# Reshaping a nanobody against a STAS/SEC14 domain protein

The surface this nanobody covers combines an N-terminal strand, one face of a helix and the loop that follows it. It belongs to a STAS/SEC14 domain-containing protein from an unclassified Thalassotalea, and the sequence shown may be a single domain. All structures and binding effects here are computed, and none is measured.

Target: MKYTMTFGMIHKVANNIVEIFLDENSVFNIETYKEYREFINQNFEKPYGVIINQVNKADFDNDVVTPIVKNEDVAGIASVTYWRENERVAKRFIKLAQDHRLPMRTFSAYQLGRMKARQWLELEILKQSENV

Starting nanobody: QVKLQESGGGLVQPGGSLRLSCASSVPVSSFNQHGWYRQAPGKQRELVAGIFKSGLAFYADSVKGRFTISRDDAKNTVFLQMNSLTTEDTAVYYCNASESEKRYTDHYWGQGTQVTVSS

Structure prediction before any mutation:
């Protein structure tokens, strides 16, 4: 099921897996993060996996990177990349995610990245549900 | 005890409009989200529009631009304006309210109102 937001589109892949598409040439910031969090809090099971689908040319405000990585309800973040510039955007998150013990990986869209991202997140969620 | 009651369903021709109402027995401001779900025969119930306590609304792609959710806190009522209806919109429409604490979300449901789009 797909839902239109002010920043782009949310695809509910499963009750505990969300895929996010940002609008072309947009910047995801604190205001749009609040909207995203309100939607997730009411409509998804926790902990949940996040797929950032980078098909569109978009960026993240520096002020939103830390809150995203520190979100305790997130089991893992998968970035699906299409372009070399997508990798640079993803790298801004990966080091901070490692520092905060948040599983995060990139997957190439041209190597079944969307399917692999979902499968990896399903496993990460299962592993974390076994830990109290 | 929370009770939600829908009204305004019925039979309408393609291209027509309907306005659904959901009366709440408690203040609508008590909930984090109100939503309208629909269920067609043989399909799963799906969320088509929602409105947060803040007043921000969101829509499923299939109804965006045609449906408008709103609420009137003074009347304890949530509305769904449905325009440009097609046969694909034929379903039972359910009012929903939800509230969350930590990792648990409680949902409250109305009994549903039938919307039939047919020529």
């Amino acid at each position: 099921m797909k839902y239109t937001m002010t920043f782009g589109m949310i695809h509910k892949v499963a009750n505990n897996i969300v895929e996010i598409f940002l609008d072309e040439n947009s910047v995801f910031n604190i205001e749009t993060y609040k909207e995203y969090r309100e939607f997730i809090n009411q409509n998804f099971e926790k902990p949940y996996g996040v797929i950032i689908n980078q098909v569109n040319k978009a960026d993240f405000d520096n002020d939103v990177v830390t809150p995203i990585v520190k979100n305790e309800d997130v089991a893992g973040i998968a970035s699906v990349t299409y372009w070399r510039e997508n990798e640079r955007v993803a790298k801004r998150f990966i080091k901070l995610a490692q520092d905060h013990r948040l599983p995060m990986r990139t997957f190439s869209a041209y190597q079944l990245g969307r399917m692999k991202a979902r499968q990896w997140l399903e496993l990460e969620i299962l592993k974390q549900s076994e830990n109290v | 005890q929370v009770k939600l009651q829908e009204s305004g369903g019925g039979l309408v021709q393609p291209g027509g409009s309907l306005r659904l109402s959901c009366a709440s027995s408690v203040p609508v401001s008590s909930f984090n989200q109100h939503g309208w779900y629909r269920q067609a025969p043989g399909k799963q119930r799906e969320l088509v529009a929602g409105i947060f306590k803040s007043g921000l609304a969101f829509y499923a792609d299939s109804v965006k631009g045609r449906f408008t959710i709103s609420r009137d806190d003074a009347k304890n009522t949530v509305f769904l304006q449905m325009n440009s209806l097609t046969t694909e919109d034929t379903a039972v429409y359910y009012c929903n309210a939800s509230e969350s604490e930590k990792r648990y979300t409680d949902h409250y449901w109305g009994q549903g109102t039938q919307v039939t789009v047919s020529s």

Numbering runs sequentially along each chain and follows no antibody scheme. At the start, the binder's framework and CDR2 lie along target Met1 to Thr4. CDR2 also covers target Glu35, Glu38 and Phe39 on the helix, while CDR1 and CDR3 gather around target Asn41, Gln42 and Asn43.

Every replacement is in the binder. Each mutant is built on and compared with the working design, meaning the best so far.

## Mutant 1

Q: Do Asn32 to Gly, Phe52 to Leu and Thr105 to Ile compromise binding?

A: No, they are predicted to strengthen it, and this becomes the working design. Gly32 in CDR1 gives up most of its contact with target Gln42. Leu52 in CDR2 keeps target Glu38 and Phe39 and adds Gln42. Ile105 in CDR3 trades a hydrogen bond to the target's Asn41 backbone for packing against Gln42 and Asn43.

Binder Lys53 and Ser54 gain hydrogen bonds to target Glu38, while Leu47, Asp61 and Ser98 each lose one elsewhere. A closer fit on the helix may explain the gain, but no single replacement can be credited.

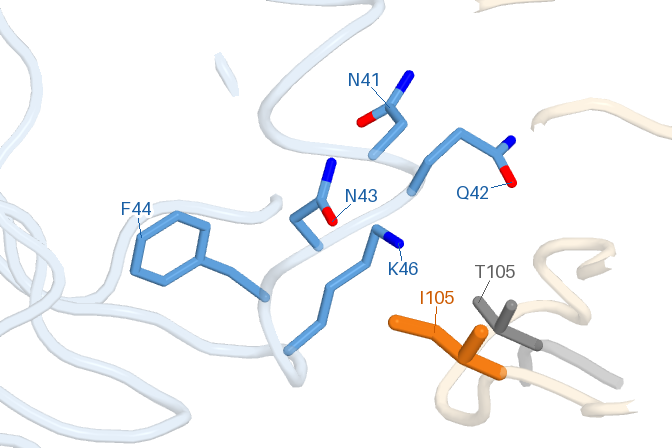
Thr105 to Ile beside target Asn41 to Phe44 and Lys46, with the old side chain gray, the new one orange and the target blue. Dashes in these pictures mark polar contacts in a single prediction; the text goes by what most predictions agree on, which may be fewer bonds.

## Mutant 2

Q: Do Gly32 to Tyr, Leu52 to Tyr, Phe58 to Tyr and Ser100 to Gly impair recognition of the target?

A: Yes, predicted recognition is severely impaired, and no reliable binding arrangement emerges. In the working design, Phe58 rests on target Tyr3 and Phe39, and Ser100 hydrogen-bonds to target Asn41 and Lys46. The tyrosines may crowd the interface, and glycine lacks serine's hydroxyl, but these effects cannot be separated.

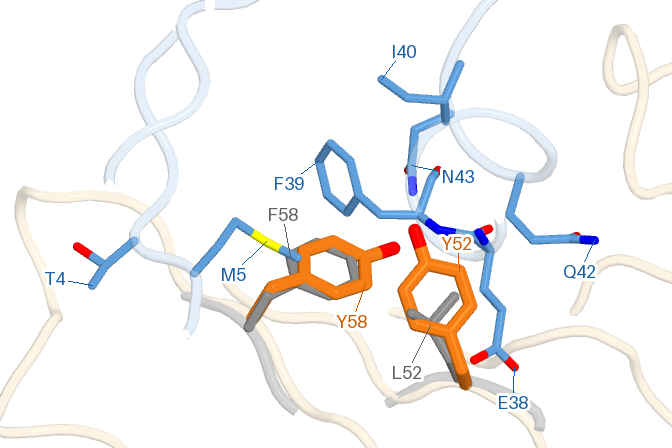
Leu52 to Tyr and Phe58 to Tyr, laid onto the earlier pose, near target Thr4, Met5, Glu38, Phe39 and Gln42.

## Mutant 3

Q: Does the Ile105 to Leu mutant outperform the working design at binding?

A: No, it is predicted to underperform. Leucine still touches target Gln42 but loses Asn43, and a restored bond from binder Ser98 to Gln42 does not compensate. The two side chains are equally large and hydrophobic, so isoleucine's shape probably fits this helix end better.

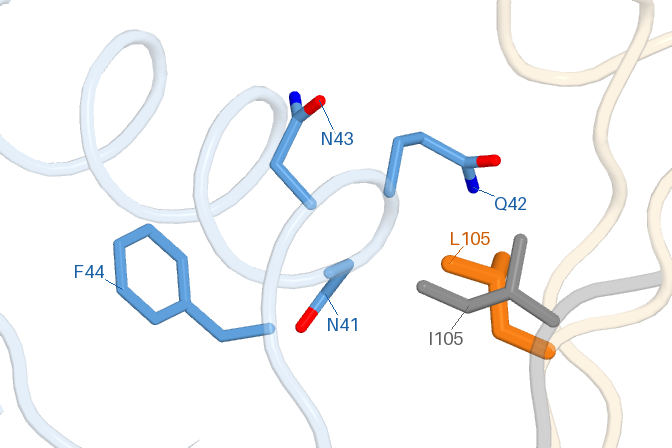
Ile105 to Leu beside target Asn41, Gln42, Asn43 and Phe44.

## Mutant 4

Q: How do Leu52 to Ser, Ser54 to Ile and Lys102 to Phe alter recognition?

A: Computed recognition worsens sharply, leaving the binder's placement uncertain. Serine offers far less surface than Leu52 laid against the helix, and isoleucine cannot make Ser54's side-chain bond to target Glu38. Lys102 only grazed target Lys46, so the CDR2 changes are the likelier, though unproven, cause.

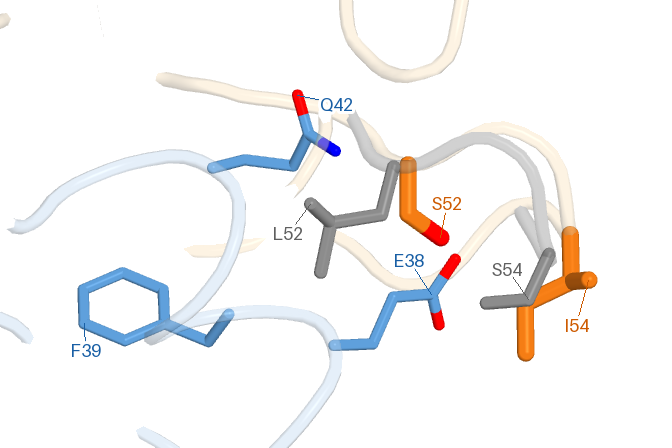
Leu52 to Ser and Ser54 to Ile, laid onto the earlier pose, with target Glu38, Phe39 and Gln42.

## Mutant 5

Q: Would Ala57 to Thr bind better or worse than the working design?

A: Neither; predicted binding is about the same, and the working design stays. This CDR2 position has no lasting target contact with either side chain. A new backbone bond between binder Arg103 and target Lys46 brings no evident benefit.

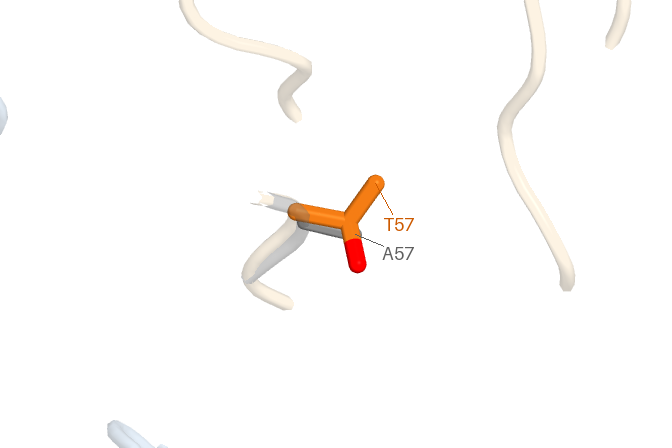
Ala57 to Thr, with no target residue close enough to draw.

## Mutant 6

Q: Phe58 to Asn, Tyr59 to Leu and Ile105 to Gln: helpful or harmful?

A: Harmful, with a steep drop in predicted binding and no dependable model of the complex. Polar side chains replace both the ring on target Tyr3 and Phe39 and the isoleucine on target Gln42 and Asn43. Losing that packing is a plausible cause. Tyr59 bonded to target Thr4 through its backbone, which leucine could in principle still do.

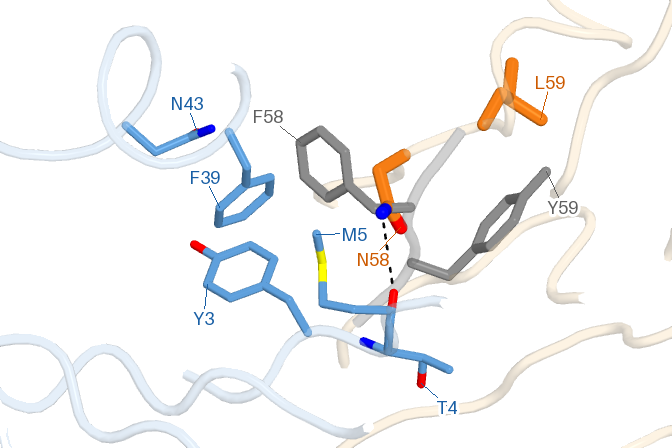
Phe58 to Asn and Tyr59 to Leu with target Tyr3, Thr4, Met5, Phe39 and Asn43.

## Mutant 7

Q: Can you tell me if Gln33 to Leu compromises binding?

A: Yes, predicted binding is weaker. Leucine keeps this CDR1 position against target Gln42 but has no amide to hydrogen-bond with Asn43. Binder Ile105 also slips off Gln42, although Leu47 regains its backbone bond to target Tyr3. The spot appears to need a polar partner as well as packing.

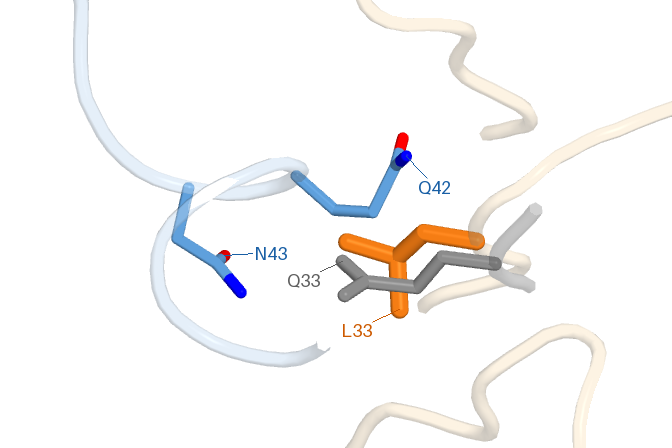
Gln33 to Leu beside target Gln42 and Asn43.

## Mutant 8

Q: Does Asp106 to Tyr compromise recognition of the target?

A: No, predicted recognition improves, and this becomes the working design. Neither side chain at this CDR3 position stays in touch with the target, so contacts do not explain the gain. Removing a negative charge or changing the loop's preferred shape might contribute.

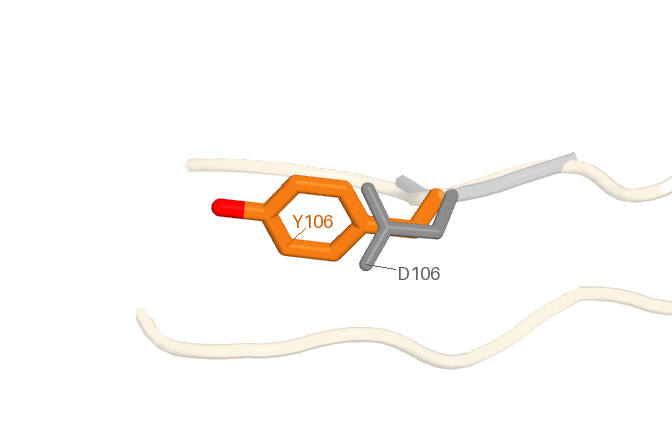
Asp106 to Tyr, with no target residue within drawing range.

## Mutant 9

Q: Does the His107 to Arg mutant outperform the working design?

A: No, they are predicted to perform alike, so the replacement is not kept. Histidine had no steady contact, whereas the longer arginine reaches from CDR3 to the target's Gln42 backbone. Binder Leu47 also bonds to target Tyr3. Added hydrogen bonds need not help, perhaps because they merely replace bonds to water.

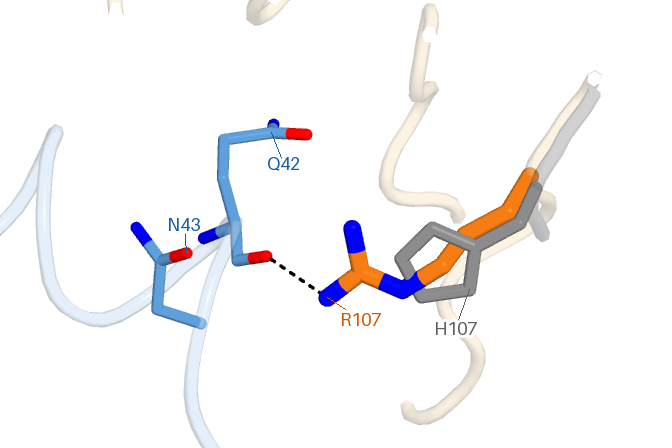
His107 to Arg near target Gln42 and Asn43.

## Mutant 10

Q: How does Ser54 to Pro alter the way the binder recognises the target?

A: Modelled recognition worsens. Serine bonded to target Glu38 through both side chain and backbone, and proline has neither a hydroxyl nor a backbone NH. Binder Lys53 swaps its backbone bond to Glu38 for a salt bridge and packing, and Leu56 also meets Glu38, apparently without making up the loss. Farther away, binder Asp61 loses a bond to target Thr4, and Ile105 leaves target Phe44.

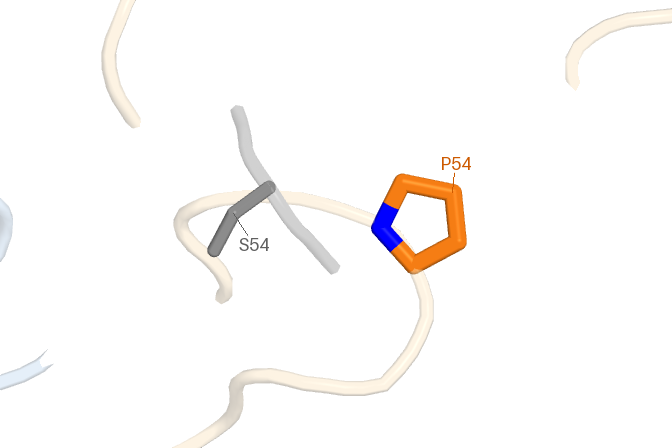
Ser54 to Pro, with the old binder laid onto the new pose and no target residue close enough to draw.

## Mutant 11

Q: Would His34 to Asn bind better or worse than the working design?

A: About the same in the prediction, so His34 stays. Unlike its neighbour Gln33, this position makes no steady target contact before or after the replacement, which probably explains the tolerance.

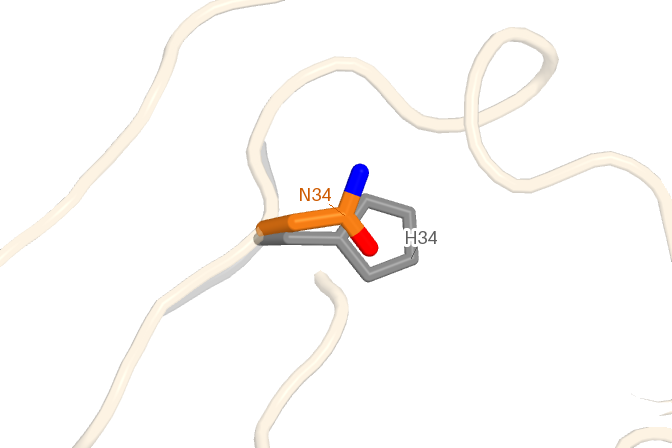
His34 to Asn, with no target residue near enough to show.

## Mutant 12

Q: Leu52 to Phe, Leu56 to Ala and Glu99 to Asn: a gain or a loss?

A: A loss; predicted binding drops. Phe52 covers target Glu38 and Phe39 but misses Gln42. Ala56 gives up leucine's packing on target Glu35 and only brushes Glu38, while position 99 in CDR3 still just grazes Gln42. Binder Lys53 and Ser54 lose their backbone bonds to Glu38. The bulkier ring may unseat this turn, though the mutant does not isolate it.

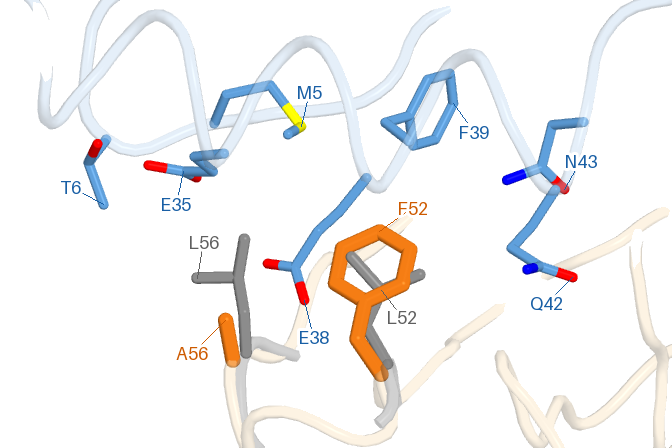
Leu52 to Phe and Leu56 to Ala with target residues including Glu35, Glu38, Phe39 and Gln42.

## Mutant 13

Q: Do Gly32 to Arg, Tyr59 to Trp, Ser98 to Gly and Arg103 to Thr compromise binding?

A: Yes, predicted binding is much weaker. Arg32 now presses on target Gln42, and Trp59 keeps the backbone bond to target Thr4. Gly98, like serine, hardly meets Gln42, and Thr103 loses a faint contact with target Lys46 and Pro47. Binder Leu52 leaves Gln42, and Ser100 loses its bonds to target Asn41 and Lys46. Arg32 may be displacing its neighbours, but the cause remains unresolved.

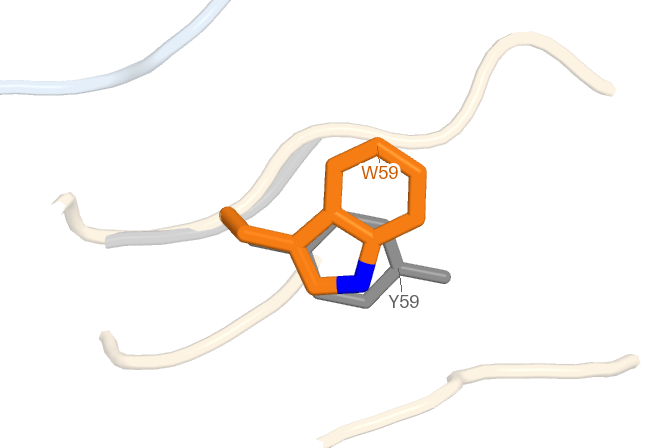
Tyr59 to Trp, with no target residue close enough to draw.

## Mutant 14

Q: Does Gln33 to Tyr compromise recognition of the target?

A: Yes, computed recognition falls drastically, and the binder finds no convincing placement. Glutamine lay against target Gln42 and bonded to Asn43. Tyrosine can hydrogen-bond too, but its rigid ring probably does not fit. Together with the leucine result, this suggests that both slimness and polarity matter here.

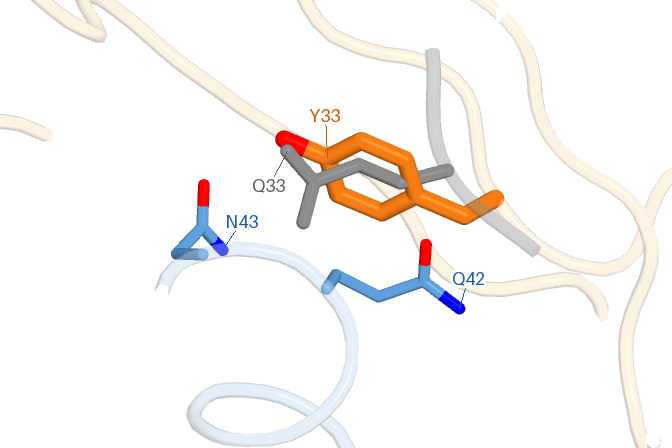
Gln33 to Tyr beside target Gln42 and Asn43.

## Mutant 15

Q: With Leu56 to Gly, Ala57 to Thr, Glu99 to Asn and His107 to Arg, does the mutant outperform the working design?

A: Yes, it is predicted to bind better, and all four are kept. Gly56 abandons target Glu35, Thr57 brushes target Thr4 and Glu35, Asn99 still grazes target Gln42, and Arg107 bonds to the Gln42 backbone. Binder Leu52 loses target Gln42, Lys53 its backbone bond to Glu38, and Ser100 its bond to Lys46.

These contacts do not readily explain the gain. Thr57 and Arg107 were each neutral alone, and Asn99 appeared in a weaker mutant. Glycine may relax the CDR2 turn, or the replacements may work only together.

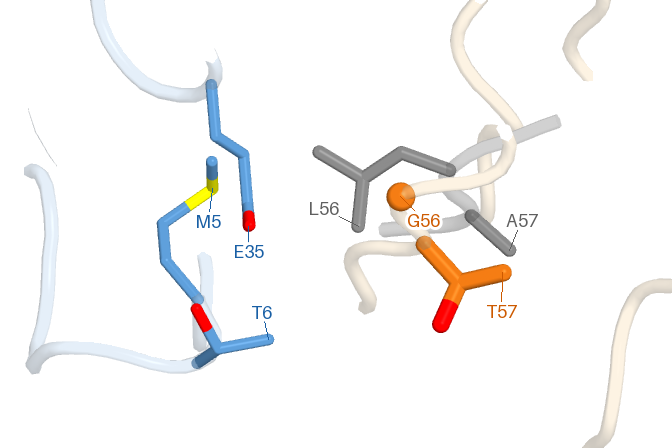
Leu56 to Gly and Ala57 to Thr near target Met5, Thr6 and Glu35.

## What this target wants from a binder

The best design overall is mutant 15, which has a confidently modelled interface and is predicted to bind far better than the start. It carries the replacements Gly32, Leu52, Gly56, Thr57, Asn99, Ile105, Tyr106 and Arg107.

Final nanobody: QVKLQESGGGLVQPGGSLRLSCASSVPVSSFGQHGWYRQAPGKQRELVAGILKSGGTFYADSVKGRFTISRDDAKNTVFLQMNSLTTEDTAVYYCNASNSEKRYIYRYWGQGTQVTVSS

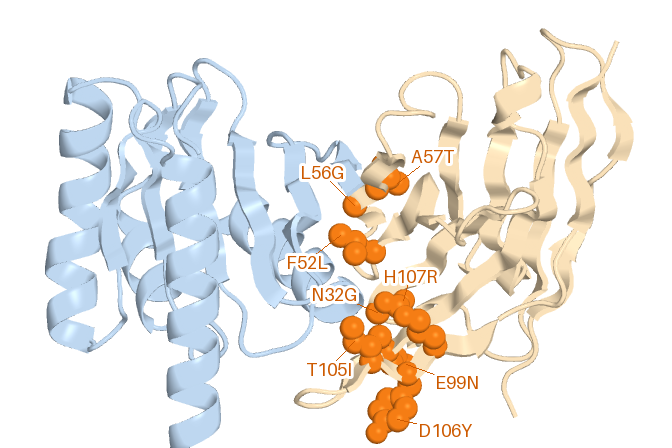
The whole final complex, with the target pale blue, the binder pale orange and side chains that differ from the start as orange spheres.

Along the strand, the favored designs keep backbone bonds from binder Tyr59 and Asp61 to target Thr4 and Lys2. Binder Glu46, Leu47, Ala60 and Lys64 supply packing, and the Phe58 ring lies on target Tyr3, Met5 and Phe39.

On the helix, the predictions favor a medium-sized hydrophobic residue at binder position 52, against target Glu38 and Phe39, and a small hydrogen-bond donor at 54 for Glu38. Around target Asn41 to Asn43, they favor glutamine at binder position 33 and isoleucine at 105, with Ser98, Ser100 and Arg107 providing polar contacts. Tyr106 helps without a steady contact, and packing on target Glu35 appears dispensable.

The predictions argue against leucine or tyrosine at 33, proline at 54 and leucine at 105. With less certainty, since these changes came in groups, they also discourage bulk at 32, aromatic or very small residues at 52, and polar substitutes for Phe58.